# Fitting a Helical Minibinder to a DUF3168 Protein

An isoleucine sits on a strand near the end of our target, a DUF3168 domain-containing protein from Streptomycetaceae. Around it lie other hydrophobic side chains, bordered by an arginine-rich loop and several acidic residues.

Here is the target: MRRDPLVFLISYLRSRLKFPPGTVTGDLVGREPGDVTVYLEHSGGFRTVRHRADRADIEYSVLHPDREKAASLAYQVRALLLEELPGTVVDGALVLDVVDVNSPKYLPDDVSREHCYGGEAAVFYIEE

And here is the 63-residue starting minibinder: HRRLRRLREALRRIMRAAGYSDEVVEIAEEFVDEPPDRFFDANGNPDVDRLRKMAALIHKFFS

This is the structural model for those sequences.
């Protein structure tokens, strides 16, 4: 049985980023404007014929009241995914590779007027 | 198509030399069916060092 890859990716990022619980999340319910947030979405991917190897396309969005800090955190998340995650075992998943799909781009929220930087990475992994 | 076949052949040689189990071989071959570009060097040839590291990681995970 396969689980949502966000489960282990959120756990990984929470362990590497020095922020309060809930900063890294797959769910924005209860979030208030101004909350520093690293939001992950499973945007796509596929499973191989034997159902052992998976590709998960993961969008990440960093919201921060300071634009420069939003950008810095987004590139930190990118580095944690692309440079540090490959070759590690996280919560029962071996990550074989991570490739850049879209580097962080400024995506302001017109409604809340928060600063957001969003990017996308493809995570290649196997589970037992 | 042709470079993918060369990649699979290089991977099979690596895994045969290491004596990895059939399960490890099957998983590694599934992964390289749609390989990231990093498994090829600048000349479009298989990157043997990266393939070896990947195969060893899979082997260790199932050991």
């Amino acid at each position: 049985m396969r689980r949502d890859p966000l489960v282990f990716l959120i756990s990984y990022l929470r362990s590497r980023l020095k922020f309060p619980p809930g900063t890294v999340t797959g769910d924005l319910v209860g979030r208030e404007p101004g909350d520093v947030t690293v939001y992950l979405e499973h945007s796509g991917g596929f499973r191989t014929v034997r159902h052992r190897a998976d590709r998960a396309d993961i969008e990440y969005s960093v919201l921060h009241p300071d634009r420069e800090k939003a950008a810095s955190l987004a590139y930190q998340v990118r580095a944690l995914l692309l440079e540090e995650l490959p070759g590690t075992v996280v919560d029962g998943a071996l990550v074989l590779d991570v490739v850049d799909v879209n580097s962080p781009k400024y995506l302001p929220d017109d409604v809340s007027r928060e600063h957001c930087y969003g990017g996308e990475a493809a995570v290649f992994y196997i589970e037992e | 198509h042709r470079r993918l076949r060369r990649l699979r052949e290089a991977l099979r040689r690596i895994m045969r030399a290491a004596g990895y189990s059939d399960e490890v071989v099957e998983i590694a071959e599934e992964f390289v069916d749609e390989p990231p570009d990093r498994f090829f060097d600048a000349n479009g040839n298989p990157d043997v060092d990266r393939l070896r590291k990947m195969a060893a990681l899979i082997h260790k995970f199932f050991s």

That isoleucine is the target's Ile126, and the binder met it with its second and third helices. Everything we will say about structure and binding comes from computed predictions, with nothing measured. Each design was made from, and compared with, the best one so far, which we will call the template.

## The second helix and its neighbors

We begin with Ile27Glu, Glu30Asp, Pro36Lys and Arg38Lys. In the binder, Ile27 had touched target Ile126, Glu30 had hydrogen-bonded to target Thr48 and Arg50, Pro36 had rested on target Asp97, Val99 and Phe124, and Arg38 had paired with that aspartate. The design ranked lower and could not be placed reliably. A charge beside the target's isoleucine may have contributed.

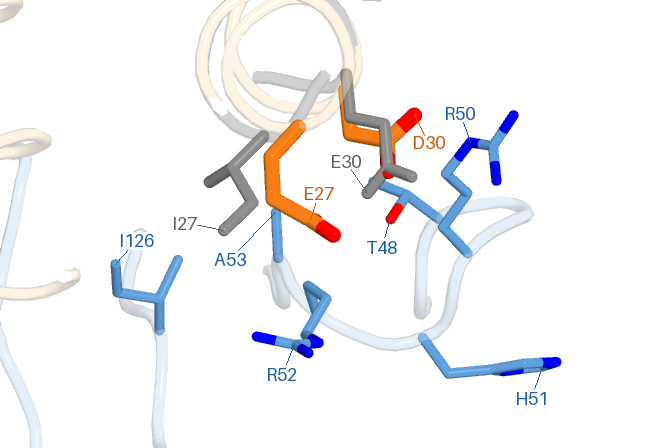
Glu30Asp and Ile27Glu are laid onto the template's pose near target Thr48, Arg50 and Ile126, with old side chains gray, new ones orange and target residues blue. Only one of the repeated predictions is pictured each time, with dashes for its possible hydrogen bonds; some don't hold up in repeat predictions, and the text doesn't count them.

The next design combined Ile27Met, Glu30Lys and Arg38His with Phe31Arg, replacing a ring that lay against target Leu96 and Phe124. It was predicted to bind more weakly. Its pose was uncertain, but arginine would be an awkward cover for such greasy residues.

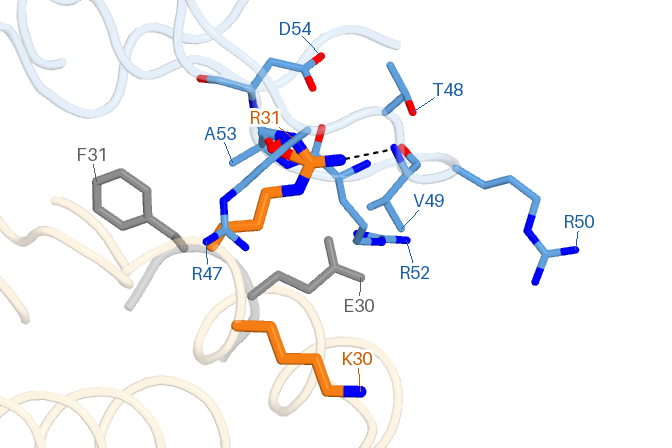
Phe31Arg and Glu30Lys appear with target Thr48, Arg50 and Arg52.

## The third helix and the hydrophobic strands

Glu30Tyr and Phe31Leu came with Ile58Met and Phe61Met. Binder Ile58 had contacted target Leu96 and Ile126, while binder Phe61 had nestled among target Val89, Gly92, Leu94 and Ile126 through Glu128. The modelled interface deteriorated, leaving no dependable pose. Since the replacements were largely hydrophobic, shape may have mattered as well as greasiness.

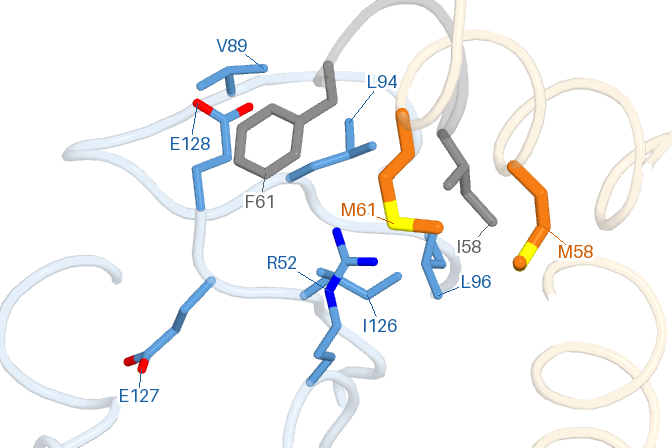
Phe61Met and Ile58Met are shown with target Leu94, Leu96 and Ile126.

Another design joined Glu30Gln, Phe31Met and Phe61Asp to Phe39Ser, at a loop position that had grazed target Asp97. This was a predicted loss, without a clear placement. Burying aspartate where a ring had been would probably be costly.

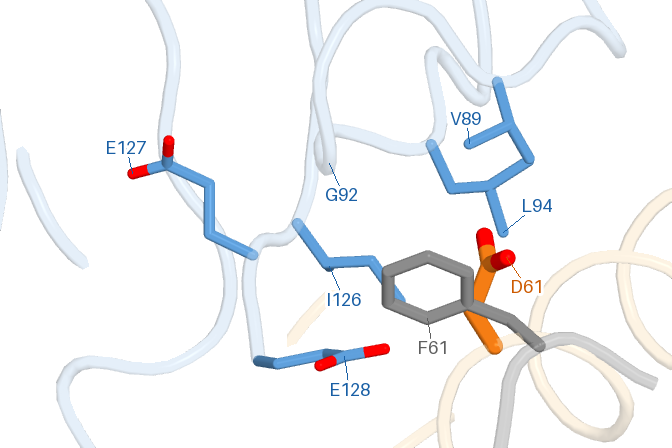
Phe61Asp is overlaid on the template's pose beside target Val89, Leu94 and Ile126.

Then came Glu23Ser, Glu34Leu, Ile58Val and Phe61Gln. On the binder's second helix, Glu23 had lacked a regular partner and Glu34 had leaned on target Phe46. The design ranked lower. Its position was unresolved, perhaps because the third helix had given up hydrophobic surface.

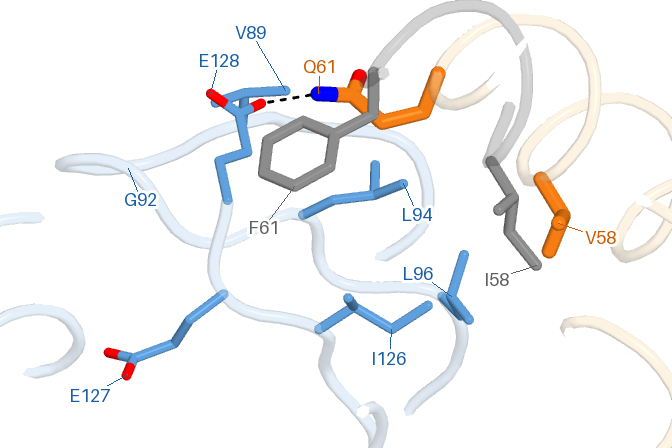
Phe61Gln and Ile58Val appear with target Leu94, Leu96 and Ile126.

## The arginine-rich loop and the strands beside it

What about Glu30Asp with Leu57Glu? The old glutamate had reached target Thr48 and Arg50, and the third-helix leucine had touched target Gly87. Predicted binding was about unchanged, and the template stayed. Binder Asp30 hydrogen-bonded to the target's backbone at Arg50, Arg52 and Ala53, while binder Glu57 made only glancing contact. A gain and a loss may have cancelled.

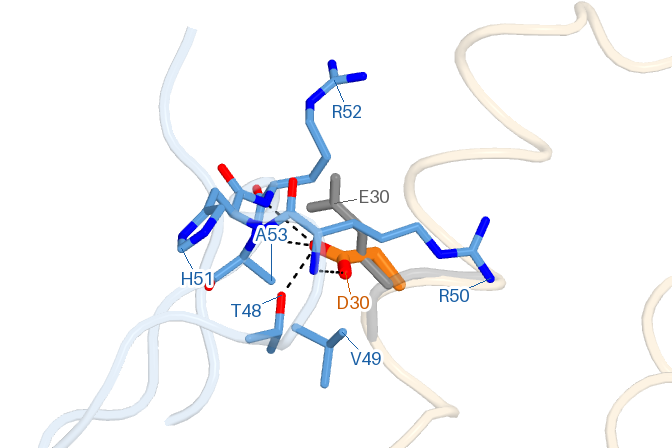
Glu30Asp is shown with the target's stretch from Thr48 to Ala53.

Glu30Asp was also paired with Glu34Met, at the position beside target Phe46. This design was predicted to bind more tightly and became the template. The aspartate kept the hydrogen bond to target Thr48, and the methionine spread across target Phe46, Thr48, Ala53, Asp54, Arg55 and Phe124. Its flexible, nonpolar chain plausibly filled that surface better, although it was never tested alone.

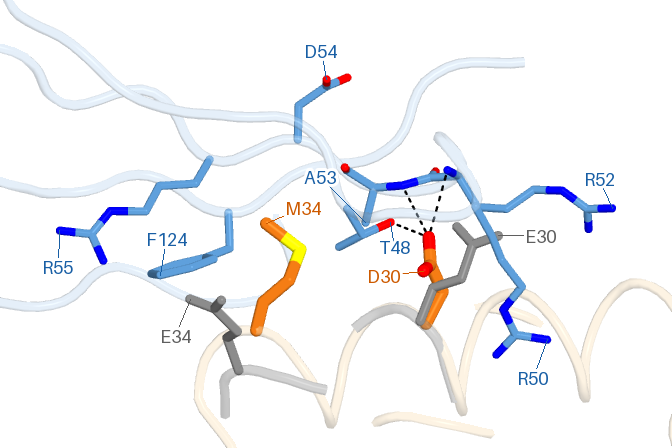
Glu30Asp and Glu34Met appear with target Thr48, Ala53, Arg55 and Phe124.

Next, Glu29Phe changed a second-helix residue with no lasting contact, and Phe61Leu changed the ring beside target Val89 and Leu94. The predicted loss was large, and no trustworthy pose emerged. Leucine may have been unable to replace a broad, flat ring, though the other substitution could share the blame.

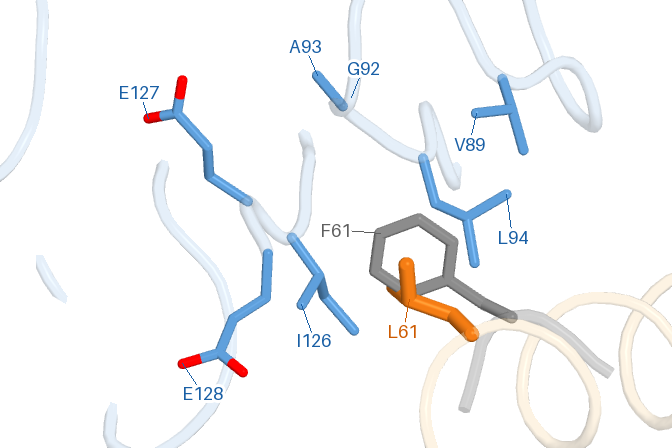
Phe61Leu is shown with target Val89, Leu94 and Ile126.

Now consider Glu23Arg, Ile27Ala, Pro35Ala and Phe62Tyr. Binder Glu23 had brushed target Arg52, and Ile27 had touched target Arg52 and Ile126. The binder's loop residue Pro35 had met target Phe124, and its Phe62 had met target Ile126 and Glu128. The modelled interface improved, and all four were carried forward. Ala27 made only light contact, while Ala35 and Tyr62 held target Phe124 and Ile126, respectively. Binder Asp30 now formed a salt bridge with target Arg50 and hydrogen bonds to that loop's backbone. The smaller alanine perhaps let the helix settle, despite binder Arg23 approaching the like charge of target Arg52.

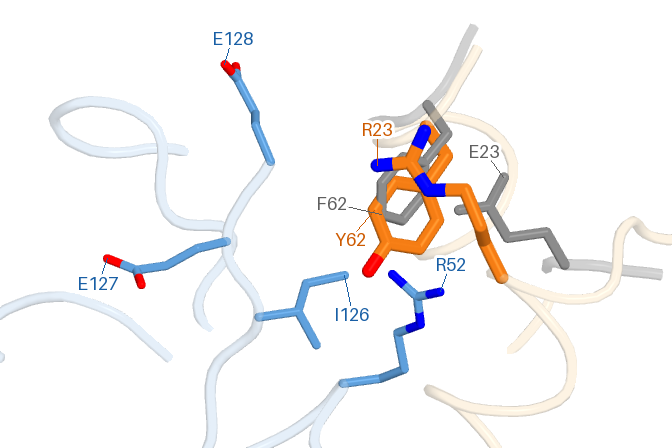
Phe62Tyr and Glu23Arg appear with target Arg52, Ile126 and Glu128.

## Across the two-helix face

Phe31Arg, Asp33Tyr, Met34Tyr and Phe61Ile followed. In the binder, Asp33 had no consistent partner, Phe31 and Met34 shared target Phe124, and Phe61 covered the patch around target Leu94. This design ranked far lower, with no reliable pose, plausibly because several hydrophobic contacts were disturbed together.

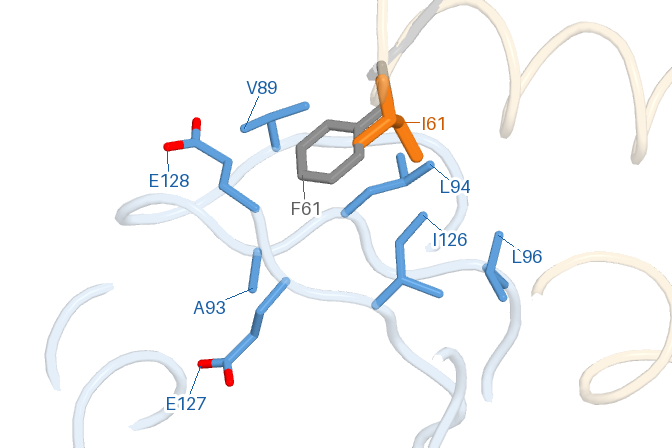
Phe61Ile is laid onto the template's pose near target Val89, Leu94 and Ile126.

Ala27Asp, Asp30Asn, Arg38Val and Ile58Asn altered two neighbors of target Ile126 and the salt-bridge partners of target Arg50 and Asp97. Binding was predicted to be much weaker. The placement was uncertain, but removing charge pairs while putting polar groups on a greasy surface offers a likely explanation.

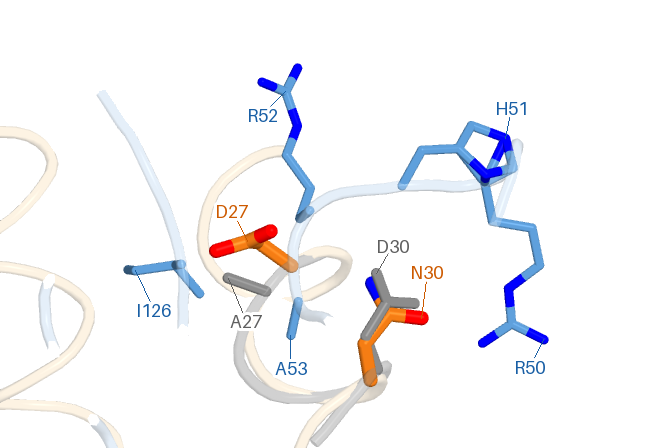
Asp30Asn and Ala27Asp are overlaid on the template's pose by target Arg50, Arg52 and Ile126.

Another design carried Ala27Gln, Asp30Tyr, Leu57Ala and Phe61Leu. The first two positions had faced the target's arginine-rich loop, and the other two shared target Leu94. The modelled interface deteriorated sharply and had no settled arrangement. Added bulk on one helix and lost bulk on the other may have spoiled the fit.

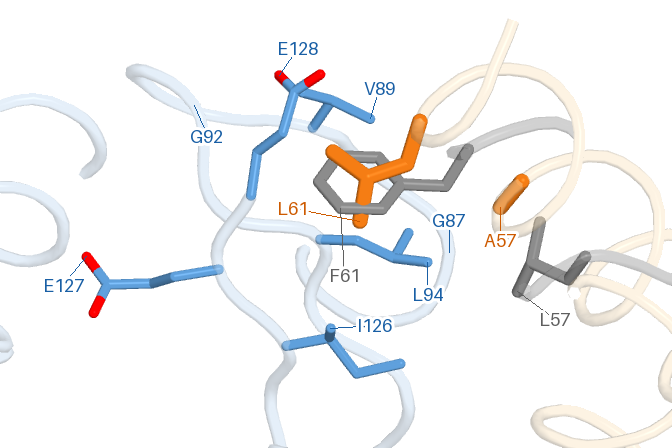
Phe61Leu and Leu57Ala appear with target Gly87, Val89 and Leu94.

On the third helix, Lys53Arg changed a residue with no stable contact, and Leu57Gln changed one touching target Gly87 and Leu94. The ranking hardly moved, so neither was kept. Glutamine still lay against target Leu94, suggesting that this position tolerated a polar side chain.

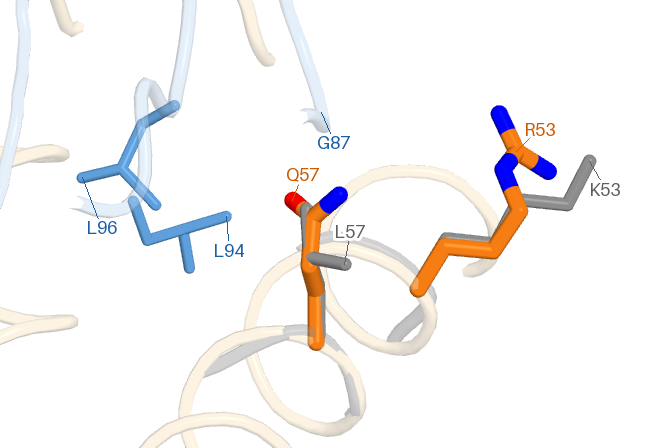
Leu57Gln and Lys53Arg are shown with target Gly87, Leu94 and Leu96.

Glu26Asp, Ala27Met, Asp33Leu and Phe61Val included changes to a salt-bridge partner of target Arg52 and to the ring beside target Ile126. A large predicted loss followed. Binder Val61 reached only target Val89 and Leu94, Asp26 lost the salt bridge, and Asp30 lost its hydrogen bonds to the target's backbone. The shorter side chains apparently fell short, and binder Met27, now against target Arg52, Ile126 and Glu128, did not compensate.

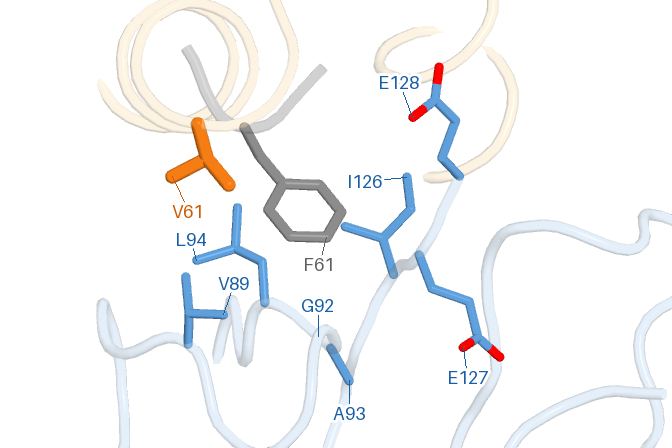
Phe61Val appears with target Val89, Leu94 and Ile126.

Arg23Gln removed the positive charge near target Arg52, while Phe61Ala removed the ring from the target's hydrophobic patch. The design ranked far lower and could not be positioned with confidence. Any relief from repulsion was probably outweighed by lost packing.

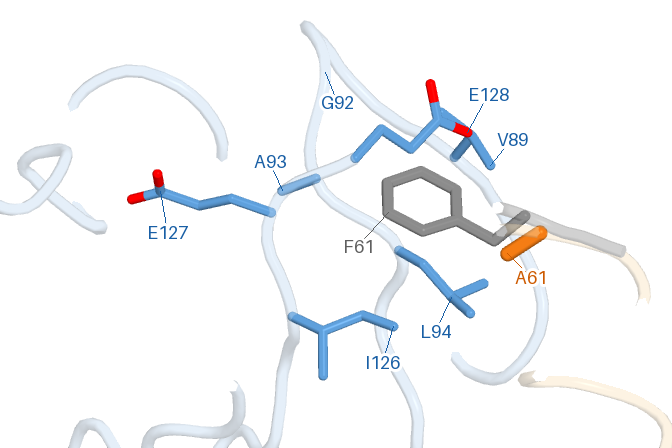
Phe61Ala is shown with target Val89, Gly92, Leu94 and Ile126.

## Behind the binding face

His1Ser, Met15Leu, Ala42Glu and Val48Ile changed the binder's first residue, first helix, a loop and third helix, all at positions without persistent target contact. The design ranked higher and became the template. The new residues made no regular contacts either, so the interface does not explain this result.

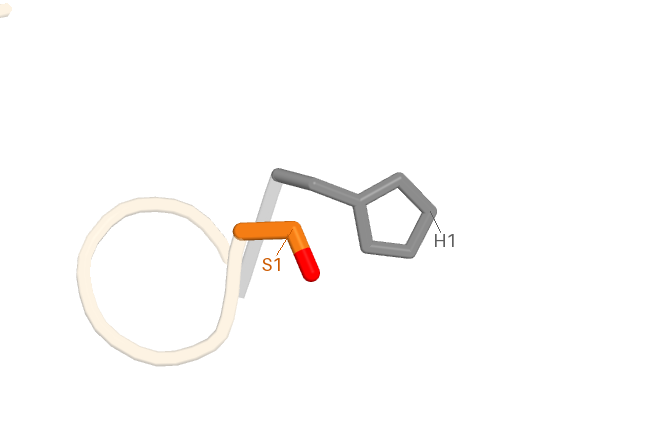
His1Ser is shown with no target residue close enough to draw.

Arg6Ile and Glu9Pro replaced first-helix residues that had likewise not engaged the target. Tighter binding was predicted, and both were kept. Neither acquired a partner, but binder Glu26 now touched target Arg50, and binder Glu29 formed a salt bridge with it. Proline usually disrupts helices, so a subtle rearrangement is conceivable, but the cause remains unclear.

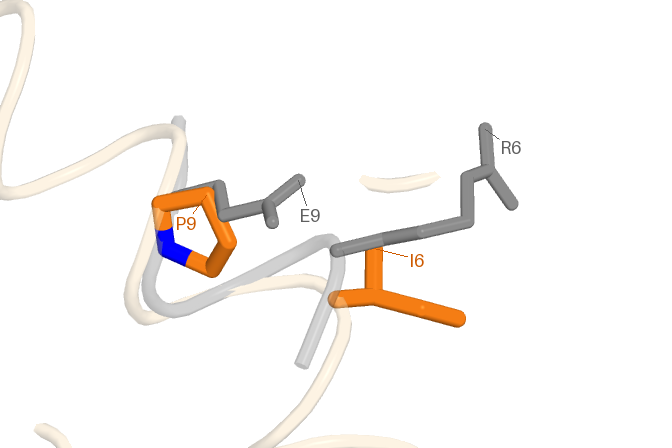
Arg6Ile and Glu9Pro appear with no target residue within drawing range.

## The aromatic contacts

Ala27Val and Asp30Leu, facing the target's arginine-rich loop, came with Phe31Trp and Phe61Met, where the old rings had covered target Phe124 and Ile126. The design was predicted to bind far more weakly. The binder shifted: its Trp31 lay on target Gly87, Leu94 and Leu96, its Met61 missed target Ile126, and its Leu30 lacked the aspartate's polar bonds. A larger ring and a lost polar anchor may together have displaced it.

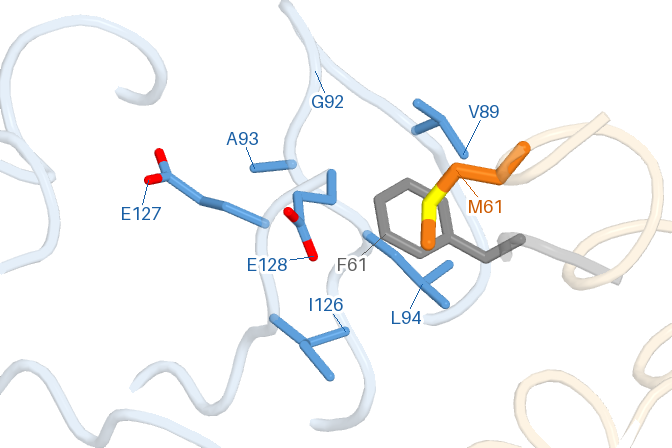
Phe61Met is shown with target Val89, Leu94 and Glu128.

Ala27Gln and Phe61Leu returned alongside Met34Val and Arg38Val. The methionine had spanned target Ala53 through Arg55 and Phe124, and the arginine had met target Asp97 and Val99. This design ranked much lower, with its pose in doubt. Short, branched valines probably could not cover the same distances, and the ring at binder position 61 was again missing.

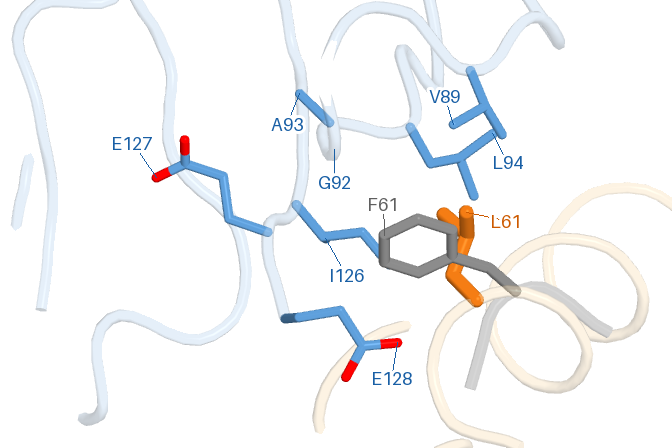
Phe61Leu is laid onto the template's pose beside target Val89, Leu94 and Ile126.

## What this surface wants

The best design overall was the template that added Arg6Ile and Glu9Pro. It also inherited His1Ser, Met15Leu, Glu23Arg, Ile27Ala, Glu30Asp, Glu34Met, Pro35Ala, Ala42Glu, Val48Ile and Phe62Tyr. It ranked far above the start, with a confidently predicted interface.

Here is its sequence: SRRLRILRPALRRILRAAGYSDRVVEAAEDFVDMAPDRFFDENGNPDIDRLRKMAALIHKFYS

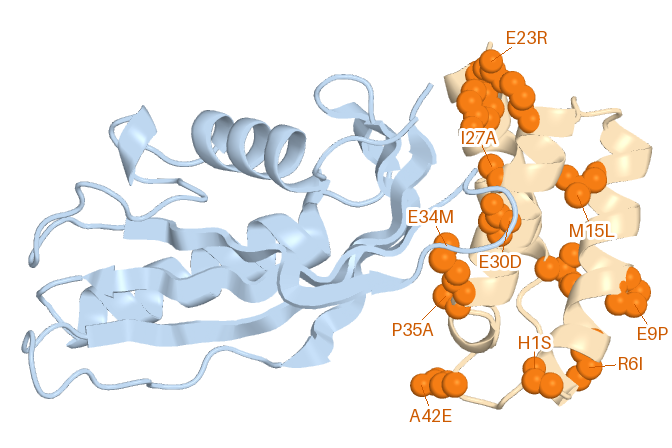
The whole final complex shows the target in pale blue and the binder in pale orange, with side chains that differ from the start as orange spheres.

The predictions favored a hydrophobic center, with binder Phe61 among target Val89, Leu94 and Ile126. Every design that replaced this ring ranked lower, although each also carried other substitutions. Beside it, they favored binder Phe31 and Ile58 over target Leu96, a long, flexible Met34 reaching target Phe124, and an aromatic residue at binder position 62 against target Ile126.

Around that center, they favored complementary charges: binder Asp30, Glu26 and Glu29 facing target Arg50 and Arg52, binder Arg23 paired with target Glu128, and the binder's own Arg38 and Arg50 paired with target Asp97. A small alanine suited binder position 27, while position 57 tolerated polar residues. The predictions argued against putting charges on the hydrophobic patch, shrinking the side chains that covered it, or giving up the acid that held the target's loop.